User: The target is the IacB protein.

Target sequence: MEAKKSLRVLFCMGINQNFFDAEPAEAKAVWAAFGEMWNGIHDLPGVHVFGNLDDDQSMVGPSAGWPWTTYLLADVPDIETVHAACNLFRTTVVGEGPYKLWKYCKVEARVGRELIIQR

Starting minibinder sequence: SELEFKKVQLRMYVQEMRRHLRPDPNADQTPGFQSNFAKAQKLLREILAAAGISQEGITFEILVDYVERHLN

Computed backbone of the complex, before any changes:
């Protein structure tokens, strides 16, 4: 019996214009729902988060059409868990509903393994 | 608090506007950008007012400077 290796995953998240066009109370509810989703990823069984980044200081290099601004780097036990993490955007309710977080945000996962470069 | 959320919103508006301007220096001519700019100006005025500061003529450069110096 061999130990299964974790997947190294970068979750890339972006905010679309629906958030920026929302009335203040709705925007606040979206932010709260984002926090629920964020905590939900941390709470998934077997997920180990290494850190996060919000890229609002500066962008260096070509970035035309780049929709992502927020990043979460984690070890995730399997592809089913990656799907569960991304699905939190579809299931997390904003305020009293009926809208879910995915109306305002988007996510993509970059799924790989640890990169080892001898130093 | 309501003030802290306004700061979060301001940061996000400025980030979004900068994201569009980097590849297209004329992005500020679009109605969507102008709408976001107006909302960012309003937010900064409210934030400054809470500190007893009245500011007229809030330019995009002022928004960026405020965010970089105080919110990042």
């Amino acid at each position: 019996m061999e130990a299964k290796k974790s997947l190294r995953v970068l979750f890339c998240m972006g905010i679309n214009q629906n958030f920026f066009d929302a009335e203040p109370a709705e925007a606040k509810a979206v932010w709260a729902a984002f926090g629920e989703m964020w905590n939900g990823i941390h709470d998934l069984p077997g997920v180990h988060v290494f850190g996060n980044l919000d890229d609002d200081q500066s962008m260096v290099g070509p970035s035309a059409g780049w929709p992502w601004t927020t990043y979460l780097l984690a070890d995730v036990p399997d592809i089913e868990t990656v799907h569960a993490a991304c699905n939190l955007f579809r299931t997390t309710v904003v305020g009293e509903g009926p809208y879910k977080l995915w109306k305002y945000c988007k996510v993509e996962a970059r799924v790989g393994r640890e990169l080892i470069i001898q130093r | 608090s309501e003030l802290e959320f306004k700061k979060v919103q301001l940061r996000m508006y400025v980030q979004e506007m900068r994201r569009h301007l980097r590849p297209d220096p004329n992005a500020d001519q679009t109605p969507g950008f102008q709408s976001n700019f107006a909302k960012a100006q309003k937010l900064l005025r409210e934030i400054l007012a809470a500190a007893g500061i009245s500011q007229e003529g809030i330019t995009f450069e002022i928004l960026v400077d405020y965010v970089e110096r105080h919110l990042n």

The structures and binding effects here are a prediction model's estimates, presumably sensible but never measured.

The first trial is R18K/N36Y. Binder R18, on helix 1, grazes target D56 and Q57, and binder N36, on helix 2, hydrogen-bonds to target Q17. What happens?

Expert: The variant underperforms the starting design in silico, so the start remains the running best. No reliable pose emerges. A bulky tyrosine may fit poorly where a small amide meets target Q17, but the two changes cannot be separated.

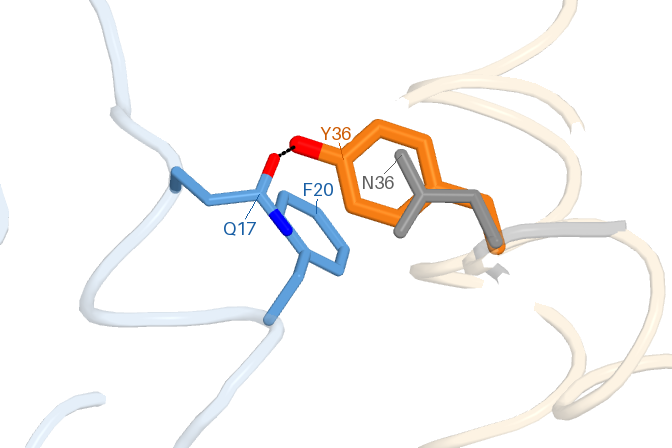
Binder N36Y near target Q17 and F20, with the old side chain gray, the new one orange and target residues blue. Throughout, dashed lines are the polar contacts of just the one model drawn; a bond that most other predictions lack is treated as absent in the text.

User: What about R11S/N36T? Binder R11, on helix 1, forms salt bridges with target D54 and D56, and binder N36 bonds to target Q17.

Expert: This pair also underperforms in silico, and its placement on the target is uncertain. Serine has no charge to offer the aspartates, and threonine may be too short to reach target Q17. Either could contribute.

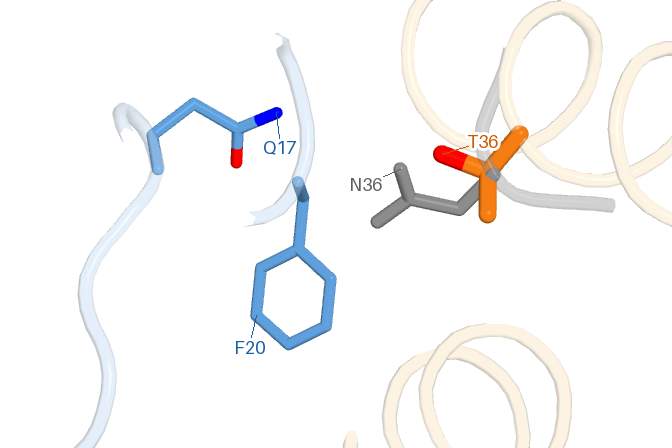
Binder N36T beside target Q17 and F20.

User: Binder Y13, on helix 1, rests against target F20 and hydrogen-bonds to its backbone. How does Y13W do?

Expert: In silico, it underperforms the running best. There is no dependable pose to inspect, but the larger indole plausibly fits this spot less well than a single ring.

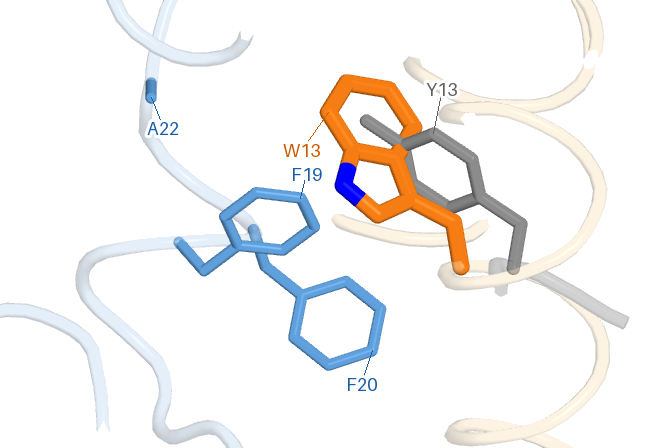
Binder Y13W with target F19, F20 and A22.

User: Next is R11N/Q15Y. Binder R11 pairs with target D54 and D56. One turn along, binder Q15 hydrogen-bonds to target D54 and D55 and touches D56 and T69.

Expert: The result is about level with the running best in silico, and neither change is kept. Binder N11 only brushes target D56, while the tyrosine hydrogen-bonds to the side chain and backbone of target D55 and lies against D55, D56 and T69. Those contacts may offset the lost salt bridges, or the bridges may matter little.

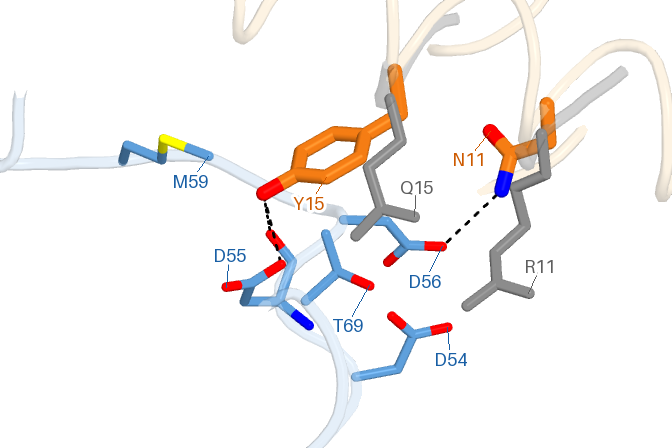
Binder R11N/Q15Y among target D54, D55, D56, M59 and T69.

User: And F5V/R22L, both on helix 1? Binder F5 sits against target A27, K28 and W31. Binder R22 lies along target M59 and hydrogen-bonds to its backbone.

Expert: It underperforms in silico, with no trustworthy pose. Valine offers less surface than phenylalanine, and a leucine side chain cannot hydrogen-bond, so the cost could arise at either end of the helix.

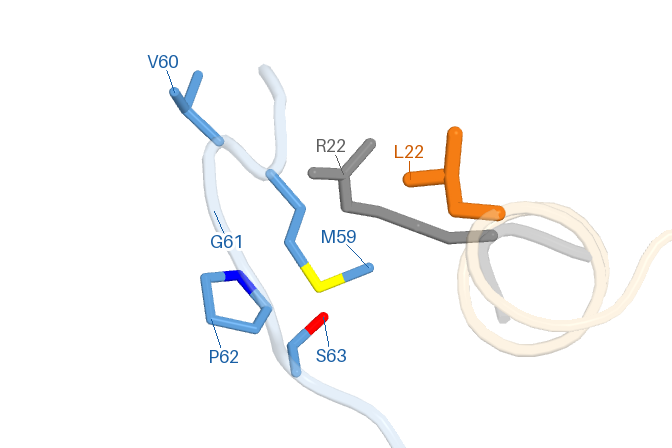
Binder R22L beside the target stretch from M59 to S63.

User: H20R/P23A alters the end of helix 1. Binder H20 has no consistent target contact, and binder P23 touches target A64. How does it compare?

Expert: It outperforms the start in silico and becomes the running best. Binder R20 hydrogen-bonds to target Q17, and binder A23 skims target A64 and G65. Binder N36 gains contact with target F20, and binder K39 adds a bond to the backbone of target D21. Binder Q15 trades its contacts with target D54, D55 and T69 for a bond to the D56 backbone. Arginine's reach may help, as may a shift allowed by removing proline.

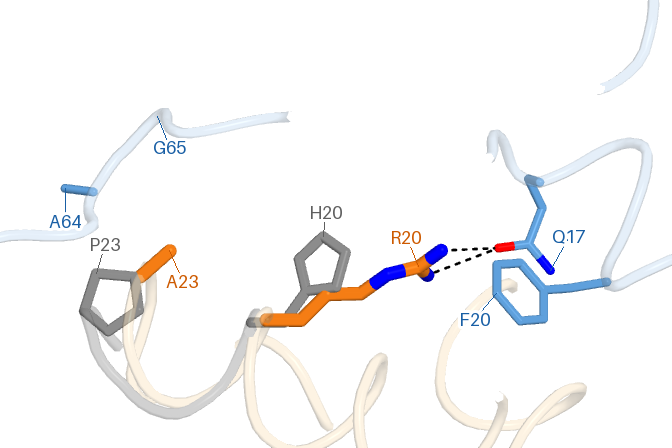
Binder H20R/P23A with target Q17, F20, A64 and G65.

User: On that background, what does F5E/N72H do? Binder F5 covers target A27, K28 and W31, and the binder's terminal N72 just reaches target Q57.

Expert: It makes little difference in silico, so the running best stands. Neither new residue holds a target contact, and packing is lost between binder M12, Q15 and N36 and target W31, D56 and F20, respectively. A new backbone hydrogen bond between binder A23 and target G65 may compensate.

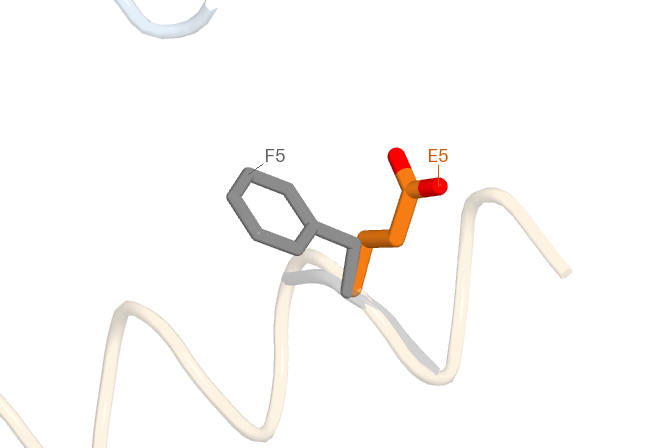
Binder F5E, with the old binder laid onto the new pose and no target residue close enough to draw.

User: Consider F5M/V8Q/R22H/K39V. Binder F5 meets target A27, K28 and W31, and binder V8 also touches that tryptophan. Binder R22 leans on target M59, and binder K39, on helix 2, bonds to the backbone of target F20 and D21.

Expert: Together they underperform in silico, leaving the pose unresolved. Losing nonpolar packing and lysine's hydrogen bonds at once is a possible cause, though no single change can be blamed.

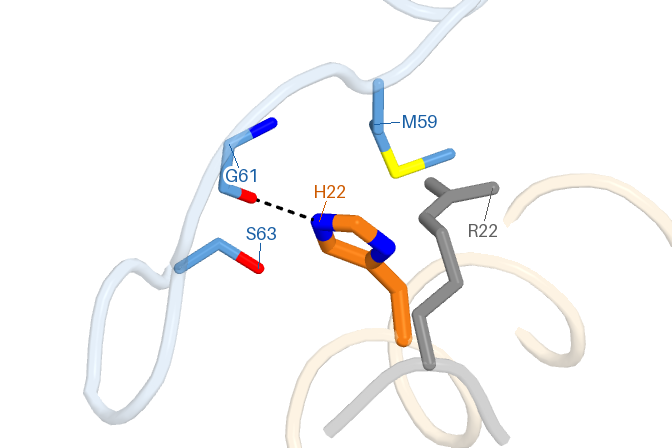
Binder R22H near target M59, G61 and S63.

User: How about V8Y/E16M? On helix 1, binder V8 contacts target W31 and binder E16 contacts target F20.

Expert: This variant underperforms the running best in silico. The tyrosine still meets target W31 and the methionine still meets target F20, so the contacts do not explain the drop.

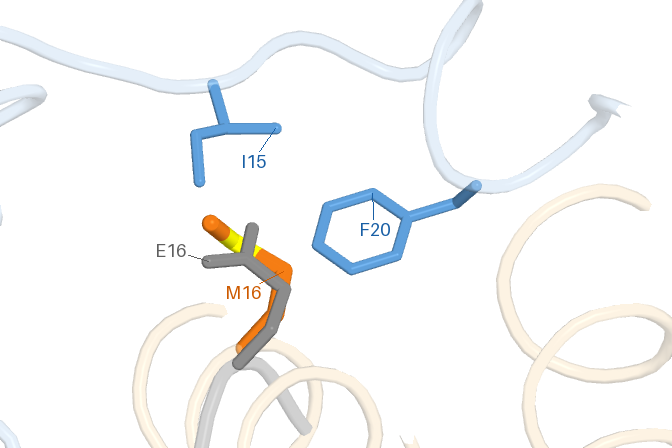
Binder E16M with target I15 and F20.

User: Binder N36 hydrogen-bonds to target Q17 and touches F20. What comes of N36Q alone?

Expert: Glutamine underperforms asparagine in silico. It stays against target F20 but loses the bond to Q17. Binder Y13 and K39 also lose their bonds to the backbone of target F20 and D21, respectively. The extra methylene probably misplaces the amide, and a need for asparagine's exact shape would fit the tyrosine and threonine variants too.

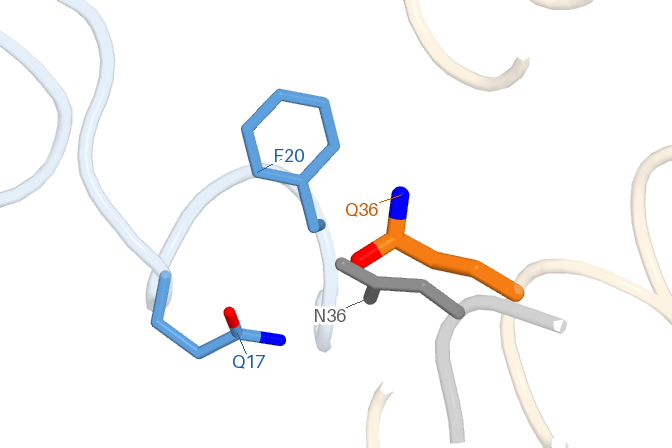
Binder N36Q beside target Q17 and F20.

User: Next comes Y13F/G32D. Binder Y13 has its ring contact and backbone bond with target F20, while binder G32, on helix 2, lightly touches target Q17.

Expert: The pair outperforms the running best in silico, and both changes carry forward. Binder F13 keeps the packing against target F20, suggesting that the ring matters more than the hydroxyl. Binder D32 rests against target Q17, although its negative charge lies near target D21. Which change supplies the gain is unclear.

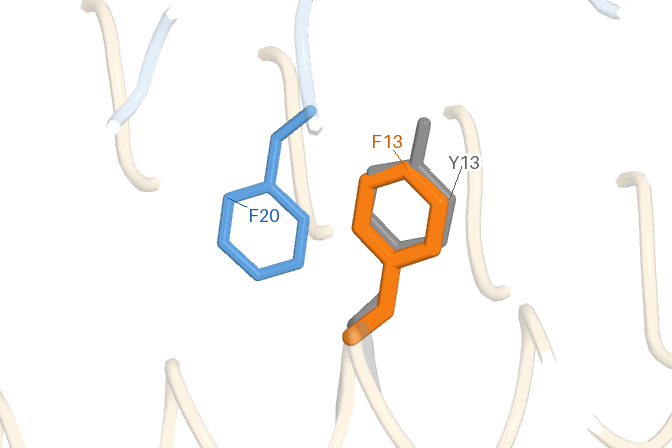
Binder Y13F next to target F20.

User: Binder N72 now sits against target Q57. What does N72F do?

Expert: It roughly ties the running best in silico and is not kept. The ring contacts target D56 and Q57, and binder R19 gains a salt bridge with target D55. These additions bring no evident predicted benefit, perhaps partly because a chain end makes a loose anchor.

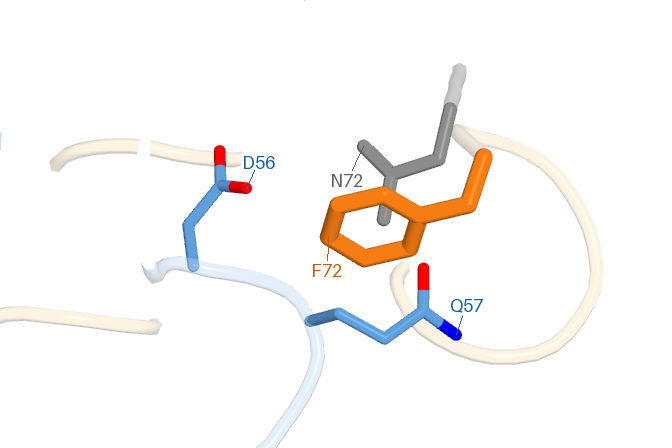
Binder N72F with target D56 and Q57.

User: And R20V, where binder R20 hydrogen-bonds to target Q17?

Expert: The two designs perform about equally in silico, and arginine stays. Valine makes no lasting target contact, and binder R11 loses its packing against target D56. In this background, the bond to target Q17 appears dispensable.

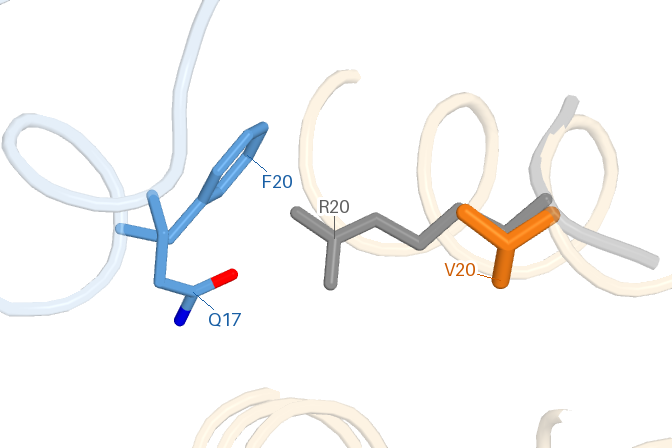
Binder R20V near target Q17 and F20.

User: Binder Q9, on helix 1, makes only glancing contact with target A27. How does Q9I fare?

Expert: It outperforms the running best in silico and is carried forward. The isoleucine settles against target F19. This change stands alone, so the gain belongs to it, probably because a branched nonpolar side chain suits an aromatic surface better than a polar amide does.

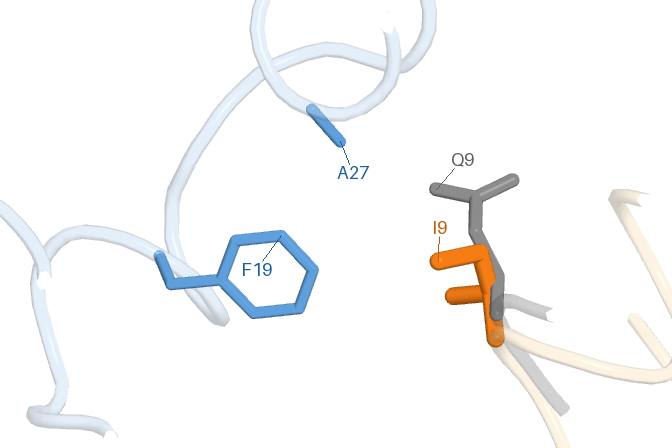
Binder Q9I with target F19 and A27.

User: What of F5W/R11K/Q15I/R18K? Binder F5 touches target K28 and W31. Binder R11 and Q15 both lie against target D56, the first forming a salt bridge and the second bonding to its backbone. Binder R18 has no regular target partner.

Expert: In silico, the set is on a par with the running best, which stays. Binder W5 spans target A27, K28 and W31. Target D56 is packed against by binder I15 and only grazed by binder K11, while binder K18 remains unengaged. The broader ring might balance the lost polar contacts.

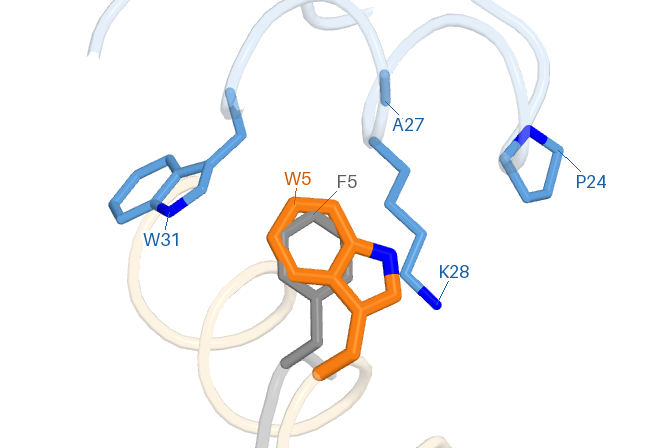
Binder F5W among target P24, A27, K28 and W31.

User: Then F5H/R11K, again starting from binder F5 on target K28 and W31, and binder R11 paired with target D56?

Expert: This one underperforms in silico by a wide margin. Binder H5 touches target K28 but not W31, while binder K11 keeps the salt bridge. Binder Q15 swaps its bond to the target D56 backbone for contacts with D54, D55 and T69. Since R11K is tolerated in the previous combination, histidine is the likelier cause. Yet F5E also loses target W31 without an overall penalty, so that loss is an incomplete explanation.

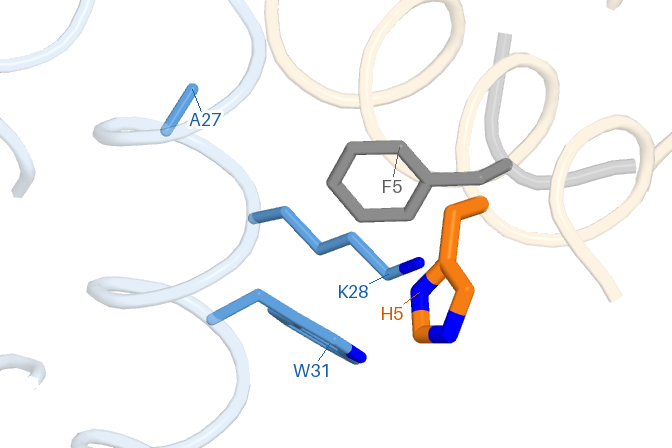
Binder F5H with target A27, K28 and W31.

User: How does F5V/I9K/F13V/R19W compare? Binder F5 meets target K28 and W31, and binder I9 and F13 meet target F19 and F20, respectively. Binder R19, also on helix 1, forms a salt bridge with target D55 and touches T69.

Expert: It underperforms heavily in silico, and no convincing pose is predicted. Three nonpolar contact residues shrink or become charged while a salt-bridging arginine gives way to a bulky ring, which likely disrupts much of the helix's binding face.

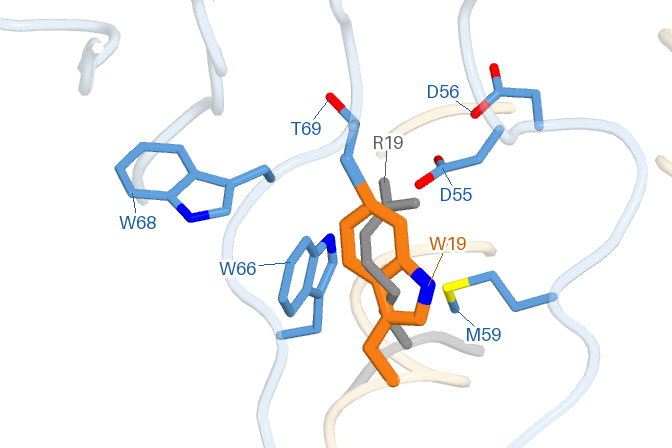
Binder R19W amid target D55, D56, M59, W66, W68 and T69.

User: What does R20V do with binder I9 in place? Binder R20 still hydrogen-bonds to target Q17.

Expert: Here it underperforms the running best in silico. Valine again finds no stable partner, and this time binder Q15 gives up the target D56 backbone bond for contacts with D54, D55 and T69. Given the earlier tie, arginine's advantage may be modest or depend on the background.

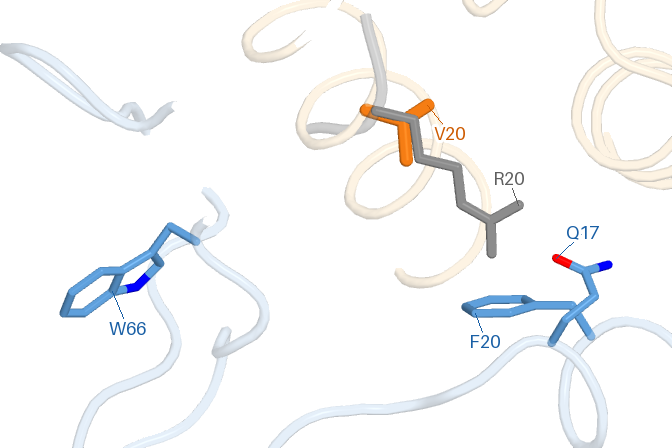
Binder R20V with target Q17, F20 and W66.

User: And V8M/R11N/Q55M/E68R? Binder V8 touches target W31, and binder R11 packs and pairs with target D56. Binder Q55, in a loop, and E68, on helix 3, make no sustained target contact.

Expert: The combination outperforms the running best in silico and replaces it. Binder M8 lies against target W31, which binder M12 no longer touches. Binder N11 hydrogen-bonds to target D56, and binder R19 gains a hydrogen bond to target T69. Binder M55 and R68 stay off the interface. Flexible methionine may fit the indole well, but no change is isolated.

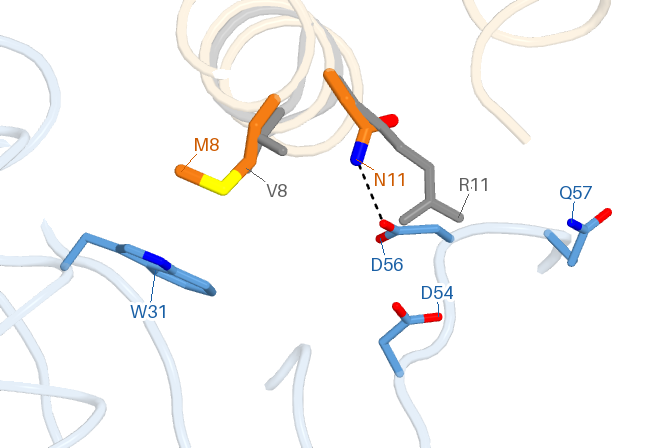
Binder V8M/R11N with target W31, D54, D56 and Q57.

User: Which design is best overall, and what does this target want from a binder?

Expert: The best carries V8M/Q9I/R11N/Y13F/H20R/P23A/G32D/Q55M/E68R. It far outperforms the start in silico, with a confidently predicted interface.

Its sequence: SELEFKKMILNMFVQEMRRRLRADPNADQTPDFQSNFAKAQKLLREILAAAGISMEGITFEILVDYVRRHLN

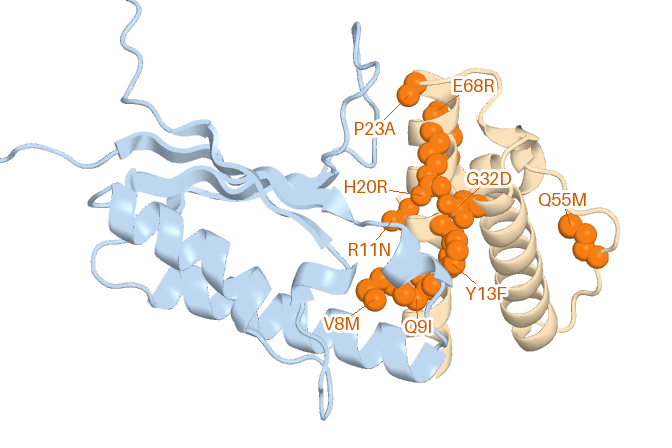
The whole final complex, with the target pale blue, the binder pale orange and side chains that differ from the start as orange spheres.

The predictions favor a nonpolar stripe along helix 1. Binder F5 covers target A27 and K28, binder M8 meets target W31, binder I9 and M12 share target F19, and binder F13 and E16 lie against target F20. Isoleucine at binder position 9 has the clearest individual support.

Around that stripe, they favor polar side chains of suitable reach. Binder N11 and Q15 hydrogen-bond to target D56, where a salt bridge appears optional. Binder R20 and N36 bond to target Q17, and binder K39 to the backbone of target F20 and D21. Binder R19 reaches target T69, binder R22 engages the target loop at M59, G61 and S63, and binder E2 pairs with target K28.

In the binder, the predictions argue against tryptophan at position 13, replacing N36, the F5H/R11K pair, stripping several nonpolar contacts at once and, less consistently, valine at position 20. Extra packing at the binder's C-terminus offers no clear predicted gain.